# Designing an antibody against a YCII-related protein

The target is a YCII-related domain-containing protein from Solirubrobacterales.

Target sequence: MPSFLFSFRAPRDYAPTADTRADWNGFFQGLSPHLEDIGNPIFSRQSVGETGGATVLGGYTLINAGSLEEARELAAGCPLVTRGGGVEIGEITPLSEMPGATRAGSQTTTA

Starting antibody Fv, numbered sequentially along each chain: VH: EVQLVQSGAEVKKPGASVKVSCKASGYNIERQFLYWVRQAPGQGLEWIGEIAAQYDMINFNEKFKSRATLTVDTSTSTAYLELSSLRSEDTAVYYCARFARKSYWGQGTLVTVSS VL: DIQMTQSPSSLSASVGDRVTITCKASQNINIKLAWFQQKPGKAPKGLIYSASKLYSGVPSRFSGSGSGTDFTLTISSLQPEDFATYYCQQYYPQTSTFGQGTKVEIK

Nothing here is measured in an assay; all structures and effects on binding are a model's predictions.

## Around target Pro33 and Ile38

Light-chain Tyr91 rests on target Pro33, which light-chain Tyr55 grazes, and light-chain Gln94 hydrogen-bonds to target Ala22 and Gln29. Is light-chain Y55W+Y91M+Q94L likely to harm binding?

No, it is predicted to be neutral, so the starting design remains the parent sequence. The tryptophan stays peripheral, the methionine leaves Pro33, and the leucine trades the Ala22 bond for packing on target Asn25. Gains and losses may cancel.

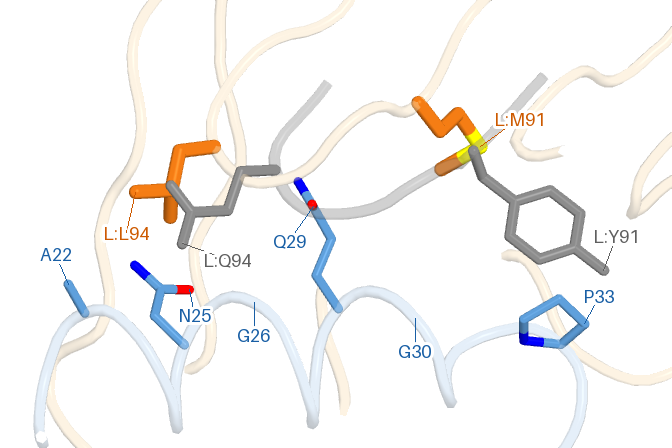
Light-chain Q94L+Y91M near target Ala22, Asn25, Gln29 and Pro33, with old side chains gray, new ones orange and target residues blue. Each close-up shows one of several predicted models, with close polar atoms joined by dashes; the text counts only contacts that most of the models share.

Heavy-chain Asp56 bonds through its backbone to target Arg21. Light-chain Tyr49 covers target Met1, Pro33 and His34, while light-chain Tyr92 grazes target Gln29. Does heavy-chain D56S with light-chain Y49N+Y92H help or hurt?

It hurts predicted binding. The serine has no steady contact, the histidine stays marginal, and the asparagine keeps Pro33 and bonds to His34 but loses Met1. Reduced aromatic packing may contribute.

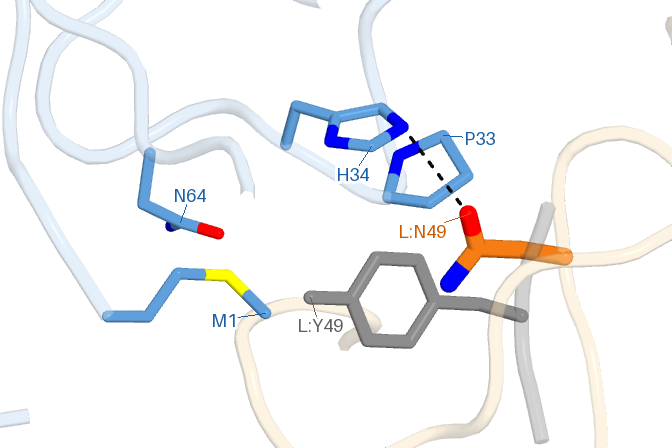
Light-chain Y49N beside target Met1, Pro33 and His34.

Heavy-chain Gln32 bonds to target Glu36's backbone, heavy-chain Asn59 bonds to target Asn25, and light-chain Tyr49 covers the target's Pro33 patch. Is heavy-chain Q32W+N59L with light-chain Y49H an upgrade over the parent sequence?

No, it is a large predicted downgrade. The model cannot place the antibody reliably, so no contacts explain why.

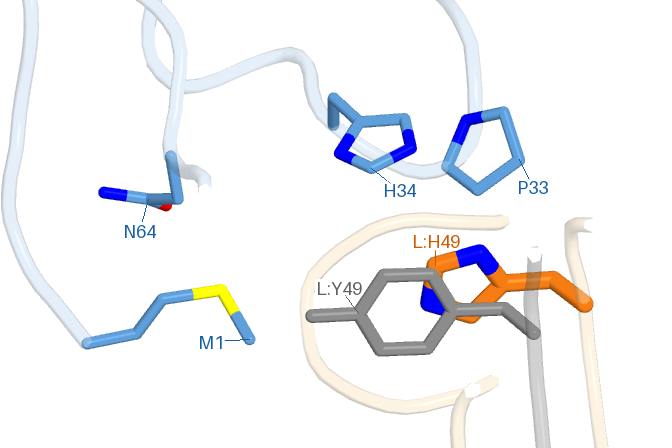
Light-chain Y49H with target Met1, Pro33 and His34.

Heavy-chain Gln54 touches target Ile38, heavy-chain Tyr55 spans target Phe28, Ile38, Asn40 and Pro41, and heavy-chain Phe99 skims target Pro33. Is heavy-chain Q54T+Y55F+F99W likely to be harmful?

Yes, predicted binding worsens. The threonine keeps Ile38 and the tryptophan meets Pro33, but the new phenylalanine loses Phe28 and a backbone bond to target Arg21. The tyrosine hydroxyl may help seat this loop.

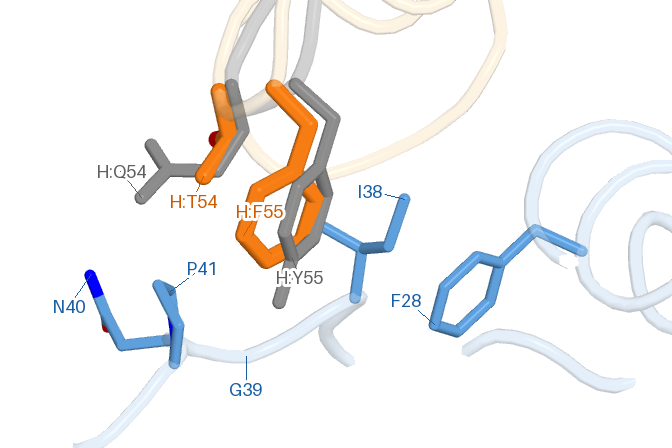
Heavy-chain Y55F+Q54T near target Phe28, Ile38 and Asn40.

## Charged contacts at target Asp37 and Glu70

Heavy-chain Arg31 forms a salt bridge with target Asp37 and bonds to target Asn40 and Tyr60. Light-chain Gln94 bonds to target Ala22 and Gln29. Does heavy-chain R31K with light-chain Q94N help or hurt?

It helps predicted binding, and this becomes the parent sequence. The lysine keeps the bridge but releases Asn40 and Tyr60, while the shorter asparagine keeps both bonds. Heavy-chain Gln54 and Tyr55 gain bonds to target Asp37 and Asn40, respectively, perhaps because lysine leaves them more room.

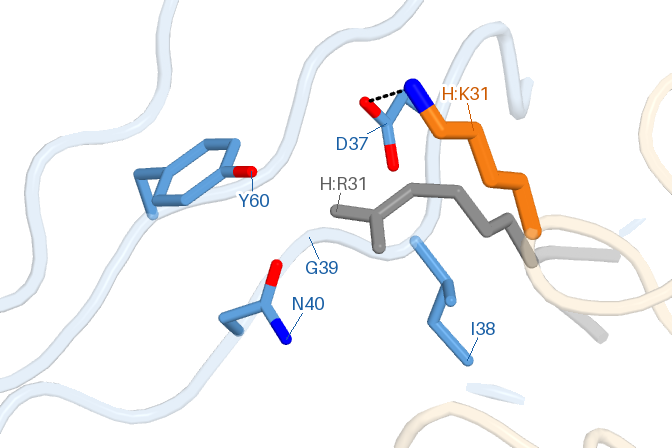
Heavy-chain R31K beside target Asp37, Asn40 and Tyr60.

Light-chain Lys53 pairs with target Glu70, and light-chain Tyr92 now lies on target Gly26 and Gly30. Is light-chain K53Y+Y92H an upgrade?

No, it is a large computed downgrade. The new tyrosine touches target Gly66 and Glu70 without a salt bridge, and the histidine leaves both glycines. Either loss could matter, since glycines expose a flat helix surface that suits a broad ring.

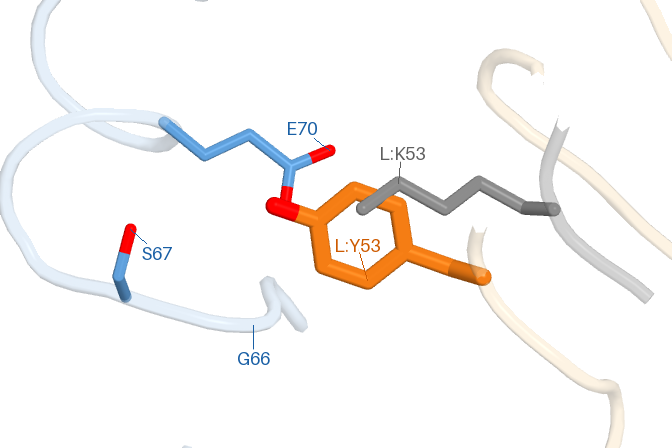
Light-chain K53Y beside target Gly66 and Glu70.

Heavy-chain Lys31 pairs with target Asp37, heavy-chain Glu50 bonds to target Gln29, and heavy-chain Tyr55 covers target Phe28 and Ile38 through Pro41. Is heavy-chain K31R+E50R+Y55D likely to be harmful?

Yes, predicted binding is far worse. The restored arginine regains its old bonds and the other still reaches Gln29, but the aspartate makes no lasting contact. Swapping a ring for a charge on this largely nonpolar patch is a likely cause.

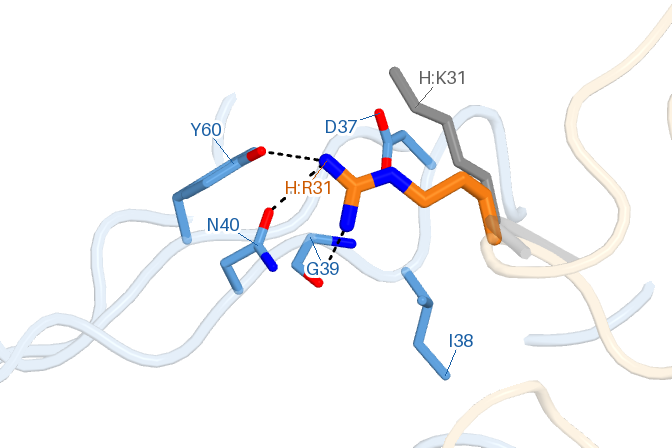
Heavy-chain K31R beside target Asp37, Gly39, Asn40 and Tyr60.

## The helical face around target Gly30

Light-chain Tyr91 and Tyr92 together cover target Gly26, Gly30 and Pro33. Does light-chain Y91W+Y92F help or hurt?

It hurts greatly in the model. The tryptophan retains Pro33, but neither ring covers the glycines, suggesting that aromatic character alone is insufficient.

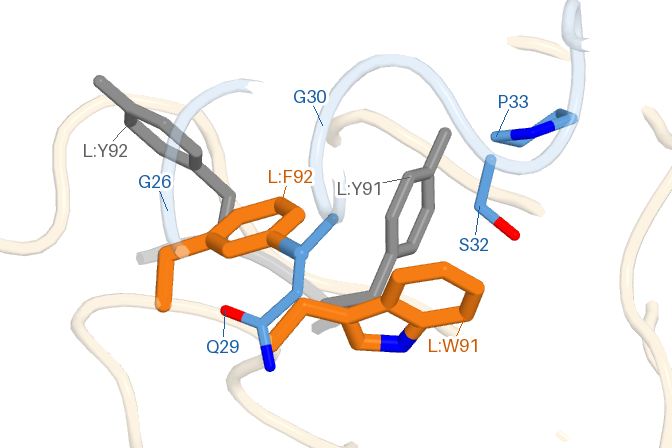
Light-chain Y91W+Y92F near target Gly26, Gly30 and Pro33.

Heavy-chain Ala52 hardly reaches target Ile38, and light-chain Thr95 bonds through its backbone to target Gln29. Is heavy-chain A52L with light-chain T95R an upgrade?

No, it is a steep predicted downgrade. The arginine keeps the bond and the leucine meets target Phe28 and Ile38, but heavy-chain Phe33 and Gln54 lose contacts. The added bulk may displace its neighbours.

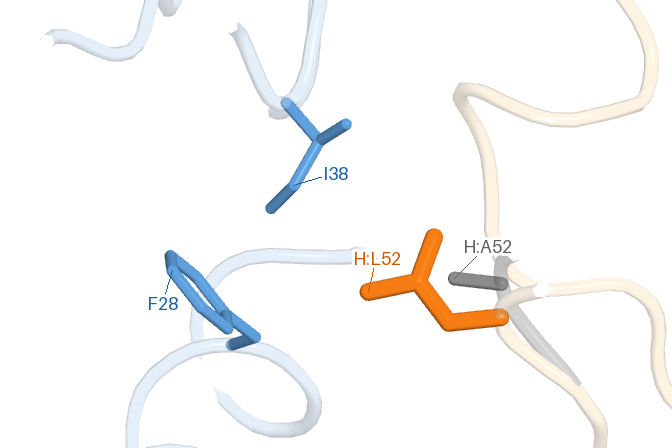
Heavy-chain A52L beside target Phe28 and Ile38.

Heavy-chain Tyr55 and Met57 both lean on target Phe28, the methionine also touching target Trp24 and Asn25. Light-chain Tyr91 covers target Gly30 and Pro33. Is heavy-chain Y55F+M57R with light-chain Y91A likely to be harmful?

Yes, the predicted harm is large, and no dependable complex emerges. A charge beside aromatic residues and the loss of a ring are plausible causes, though no contacts confirm this.

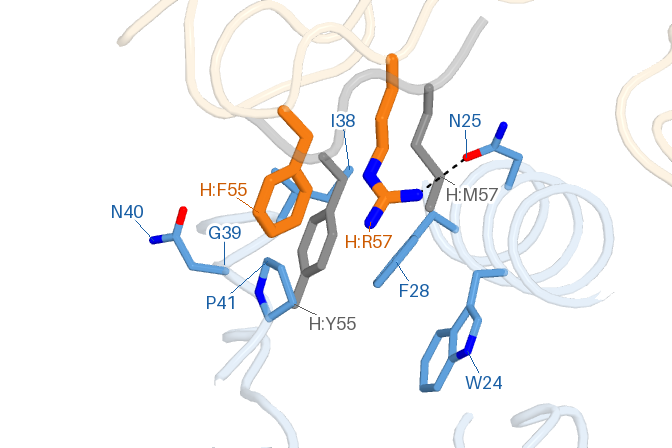
Heavy-chain Y55F+M57R with target Trp24, Phe28 and Ile38.

Light-chain Tyr49 and Tyr91 share target Pro33 and also touch target His34 and Gly30, respectively. Does light-chain Y49R+Y91H help or hurt?

It hurts predicted binding badly. The arginine keeps only Pro33, the histidine shifts to target Gln29, and light-chain Lys32 and Tyr92 lose glycine contacts. The light chain's fit along the helix seems to loosen.

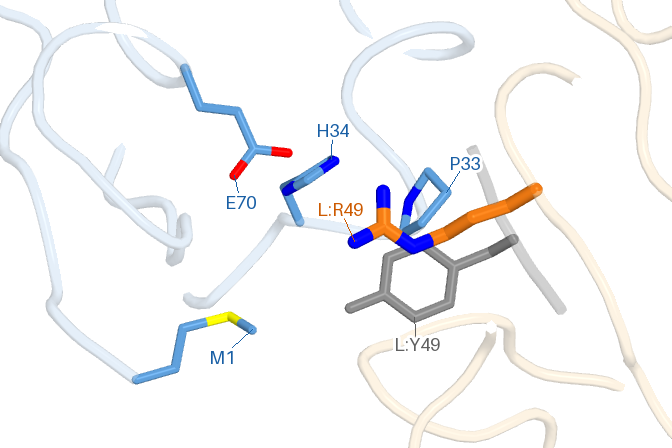
Light-chain Y49R near target Pro33, His34 and Glu70.

## From target Phe28 to Asn40

Heavy-chain Phe33 contacts target Phe28, Gln29, Ser32, Leu35 and Ile38, while heavy-chain Gln54 bonds to target Asp37, Gly39 and Asn40. Is heavy-chain F33S+Q54R an upgrade?

No, it is a predicted sideways move and is not kept. The serine bonds to target Ser32, and the arginine forms a salt bridge with Asp37. These polar gains may offset the lost packing.

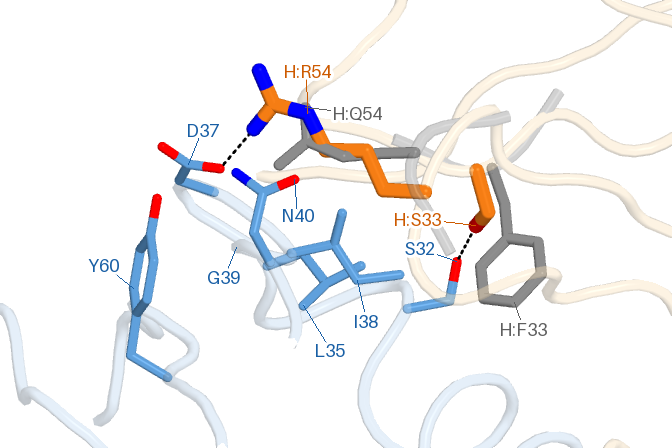
Heavy-chain Q54R+F33S near target Ser32, Asp37 and Ile38.

Heavy-chain Gln54 has those same bonds, heavy-chain Phe99 skims target Ser32 and Pro33, and light-chain Lys32 touches and bonds to target Gly30. Is heavy-chain Q54N+F99S with light-chain K32H likely to be harmful?

No, it is predicted to be beneficial and becomes the parent sequence. The asparagine keeps the Gly39 bond and rests on target Ile38, while the serine and histidine preserve their predecessors' contacts. The contacts do not clearly explain the gain.

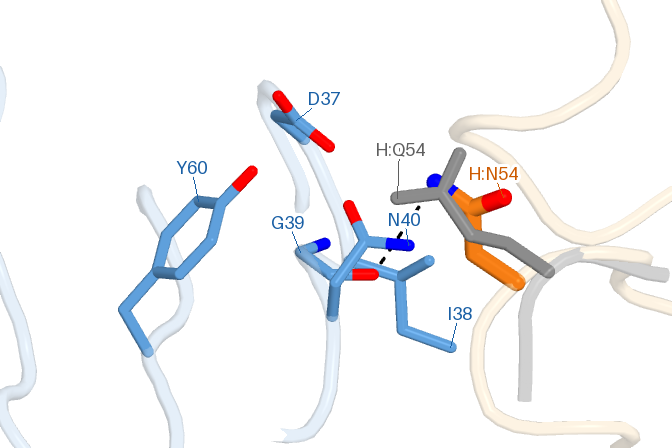
Heavy-chain Q54N beside target Ile38, Gly39 and Asn40.

Heavy-chain Gln32 bonds to the backbone of target Leu35 and Glu36, heavy-chain Phe33 packs between target Phe28 and Ile38, and heavy-chain Ala100 grazes target Pro33. Does heavy-chain Q32H+F33W+A100G help or hurt?

It helps in the model, and all three replacements carry forward. The histidine lies against Leu35 and Glu36, keeping the Glu36 bond. The tryptophan, whose ring NH phenylalanine lacks, bonds to Phe28's backbone, and the glycine bonds backbone to backbone with target Ser32. These new bonds may tighten the fit.

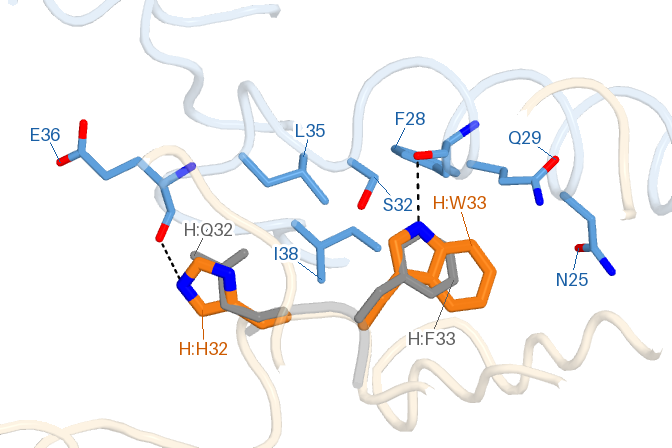
Heavy-chain F33W+Q32H near target Phe28, Leu35 and Glu36.

## Target Ser32 and its flanks

Heavy-chain Ser99 now rests on target Ser32, light-chain Tyr91 covers target Gly30 and Pro33, and light-chain Thr95 bonds to target Gln29. Is heavy-chain S99G with light-chain Y91F+T95V an upgrade?

No, it is a large predicted downgrade. The valine keeps the backbone bond, but the glycine scarcely reaches Ser32, and the phenylalanine trades its packing for a backbone bond to Gln29. The lost packing may be responsible.

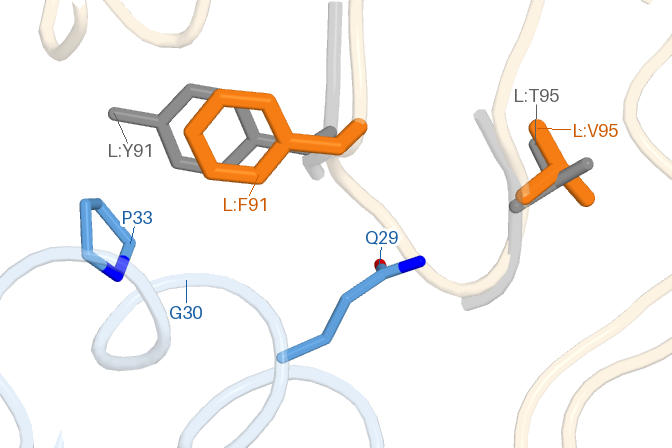
Light-chain Y91F+T95V near target Gln29, Gly30 and Pro33.

Heavy-chain Ser99 and light-chain Tyr91 sit as before, and light-chain Asn94 bonds to target Ala22 and Gln29. Is heavy-chain S99Q with light-chain Y91E+N94T likely to be harmful?

Yes, computed binding is much worse. The glutamine only brushes target Ser32, the glutamate moves to Gln29, and the threonine exchanges Ala22 for target Asn25. Heavy-chain Gly100 also loses its backbone bond, suggesting a poorer fit across both chains.

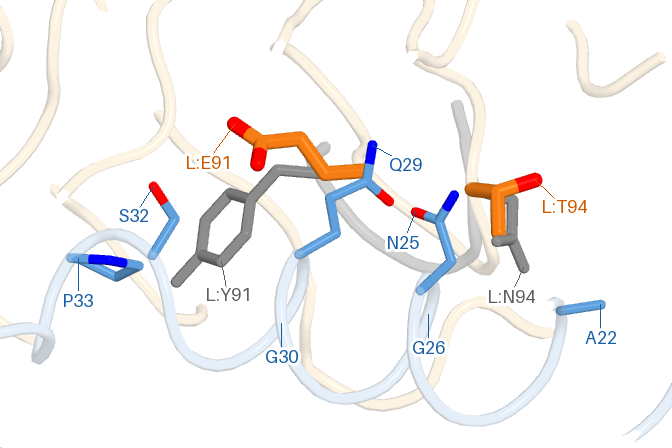
Light-chain N94T+Y91E near target Ala22, Asn25, Gln29 and Pro33.

Heavy-chain Asn54 bonds to target Gly39 and Asn40, while heavy-chain Ser99 touches target Ser32. Does heavy-chain N54T+S99Y help or hurt?

Neither, by prediction, so the parent sequence stands. The threonine loses both bonds, but the tyrosine covers target Ser32 and Pro33, possibly compensating.

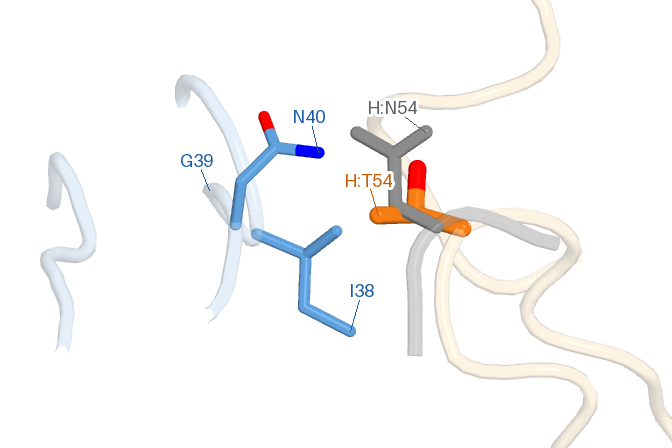
Heavy-chain N54T beside target Ile38, Gly39 and Asn40.

Heavy-chain Glu30 grazes target Ile38, heavy-chain Lys31 pairs with target Asp37, and heavy-chain Trp33 bonds to target Phe28. Is heavy-chain E30G+K31Y+W33F an upgrade?

No, it is a modelled sideways move and is not kept. The glycine stays peripheral. The tyrosine loses the salt bridge but retains Asp37 packing and a backbone bond to Ile38, and the phenylalanine packs without bonding to Phe28. Neither lost interaction appears essential.

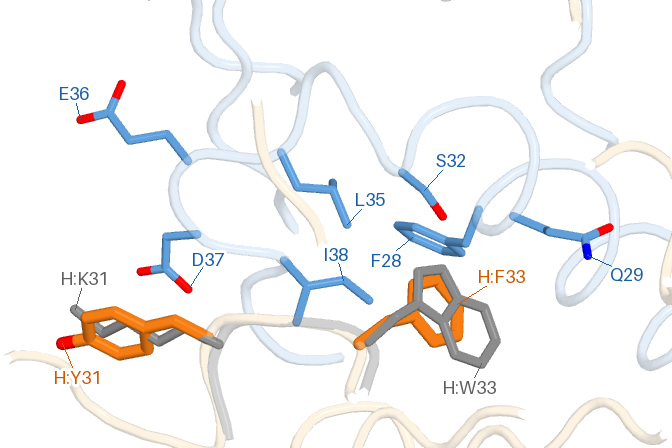
Heavy-chain W33F+K31Y near target Phe28, Asp37 and Ile38.

## What this target wants

The best design carries heavy-chain R31K+Q32H+F33W+Q54N+F99S+A100G and light-chain K32H+Q94N. Its interface is confidently modelled, and its predicted binding is far better than the starting design's.

Its sequence: VH: EVQLVQSGAEVKKPGASVKVSCKASGYNIEKHWLYWVRQAPGQGLEWIGEIAANYDMINFNEKFKSRATLTVDTSTSTAYLELSSLRSEDTAVYYCARSGRKSYWGQGTLVTVSS VL: DIQMTQSPSSLSASVGDRVTITCKASQNINIHLAWFQQKPGKAPKGLIYSASKLYSGVPSRFSGSGSGTDFTLTISSLQPEDFATYYCQQYYPNTSTFGQGTKVEIK

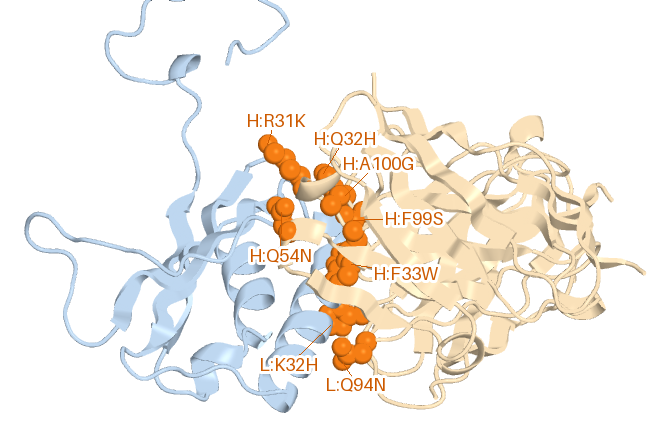
The final complex, with the target pale blue, the binder pale orange and side chains that differ from the start as orange spheres.

Because replacements come in groups, each position's role is an inference. The predictions favor tyrosines at heavy-chain 55, over target Phe28 and Ile38 through Pro41, and at light-chain 49, 91 and 92, along target Gly26, Gly30, Pro33 and His34. Every trial changing one of these fares worse, except the neutral one containing light-chain Y91M.

They also favor groups that bond to the target's backbone: heavy-chain His32, Trp33, Asn54 and Gly100, and light-chain Asn94. Lysines at heavy-chain 31 and light-chain 53 complement target Asp37 and Glu70, though heavy-chain 31, like 33, 54 and 99, tolerates quite different side chains.

The models argue against disturbing the four tyrosines, adding bulk at heavy-chain 52, or putting charge at heavy-chain 55 or 57, beside target Phe28.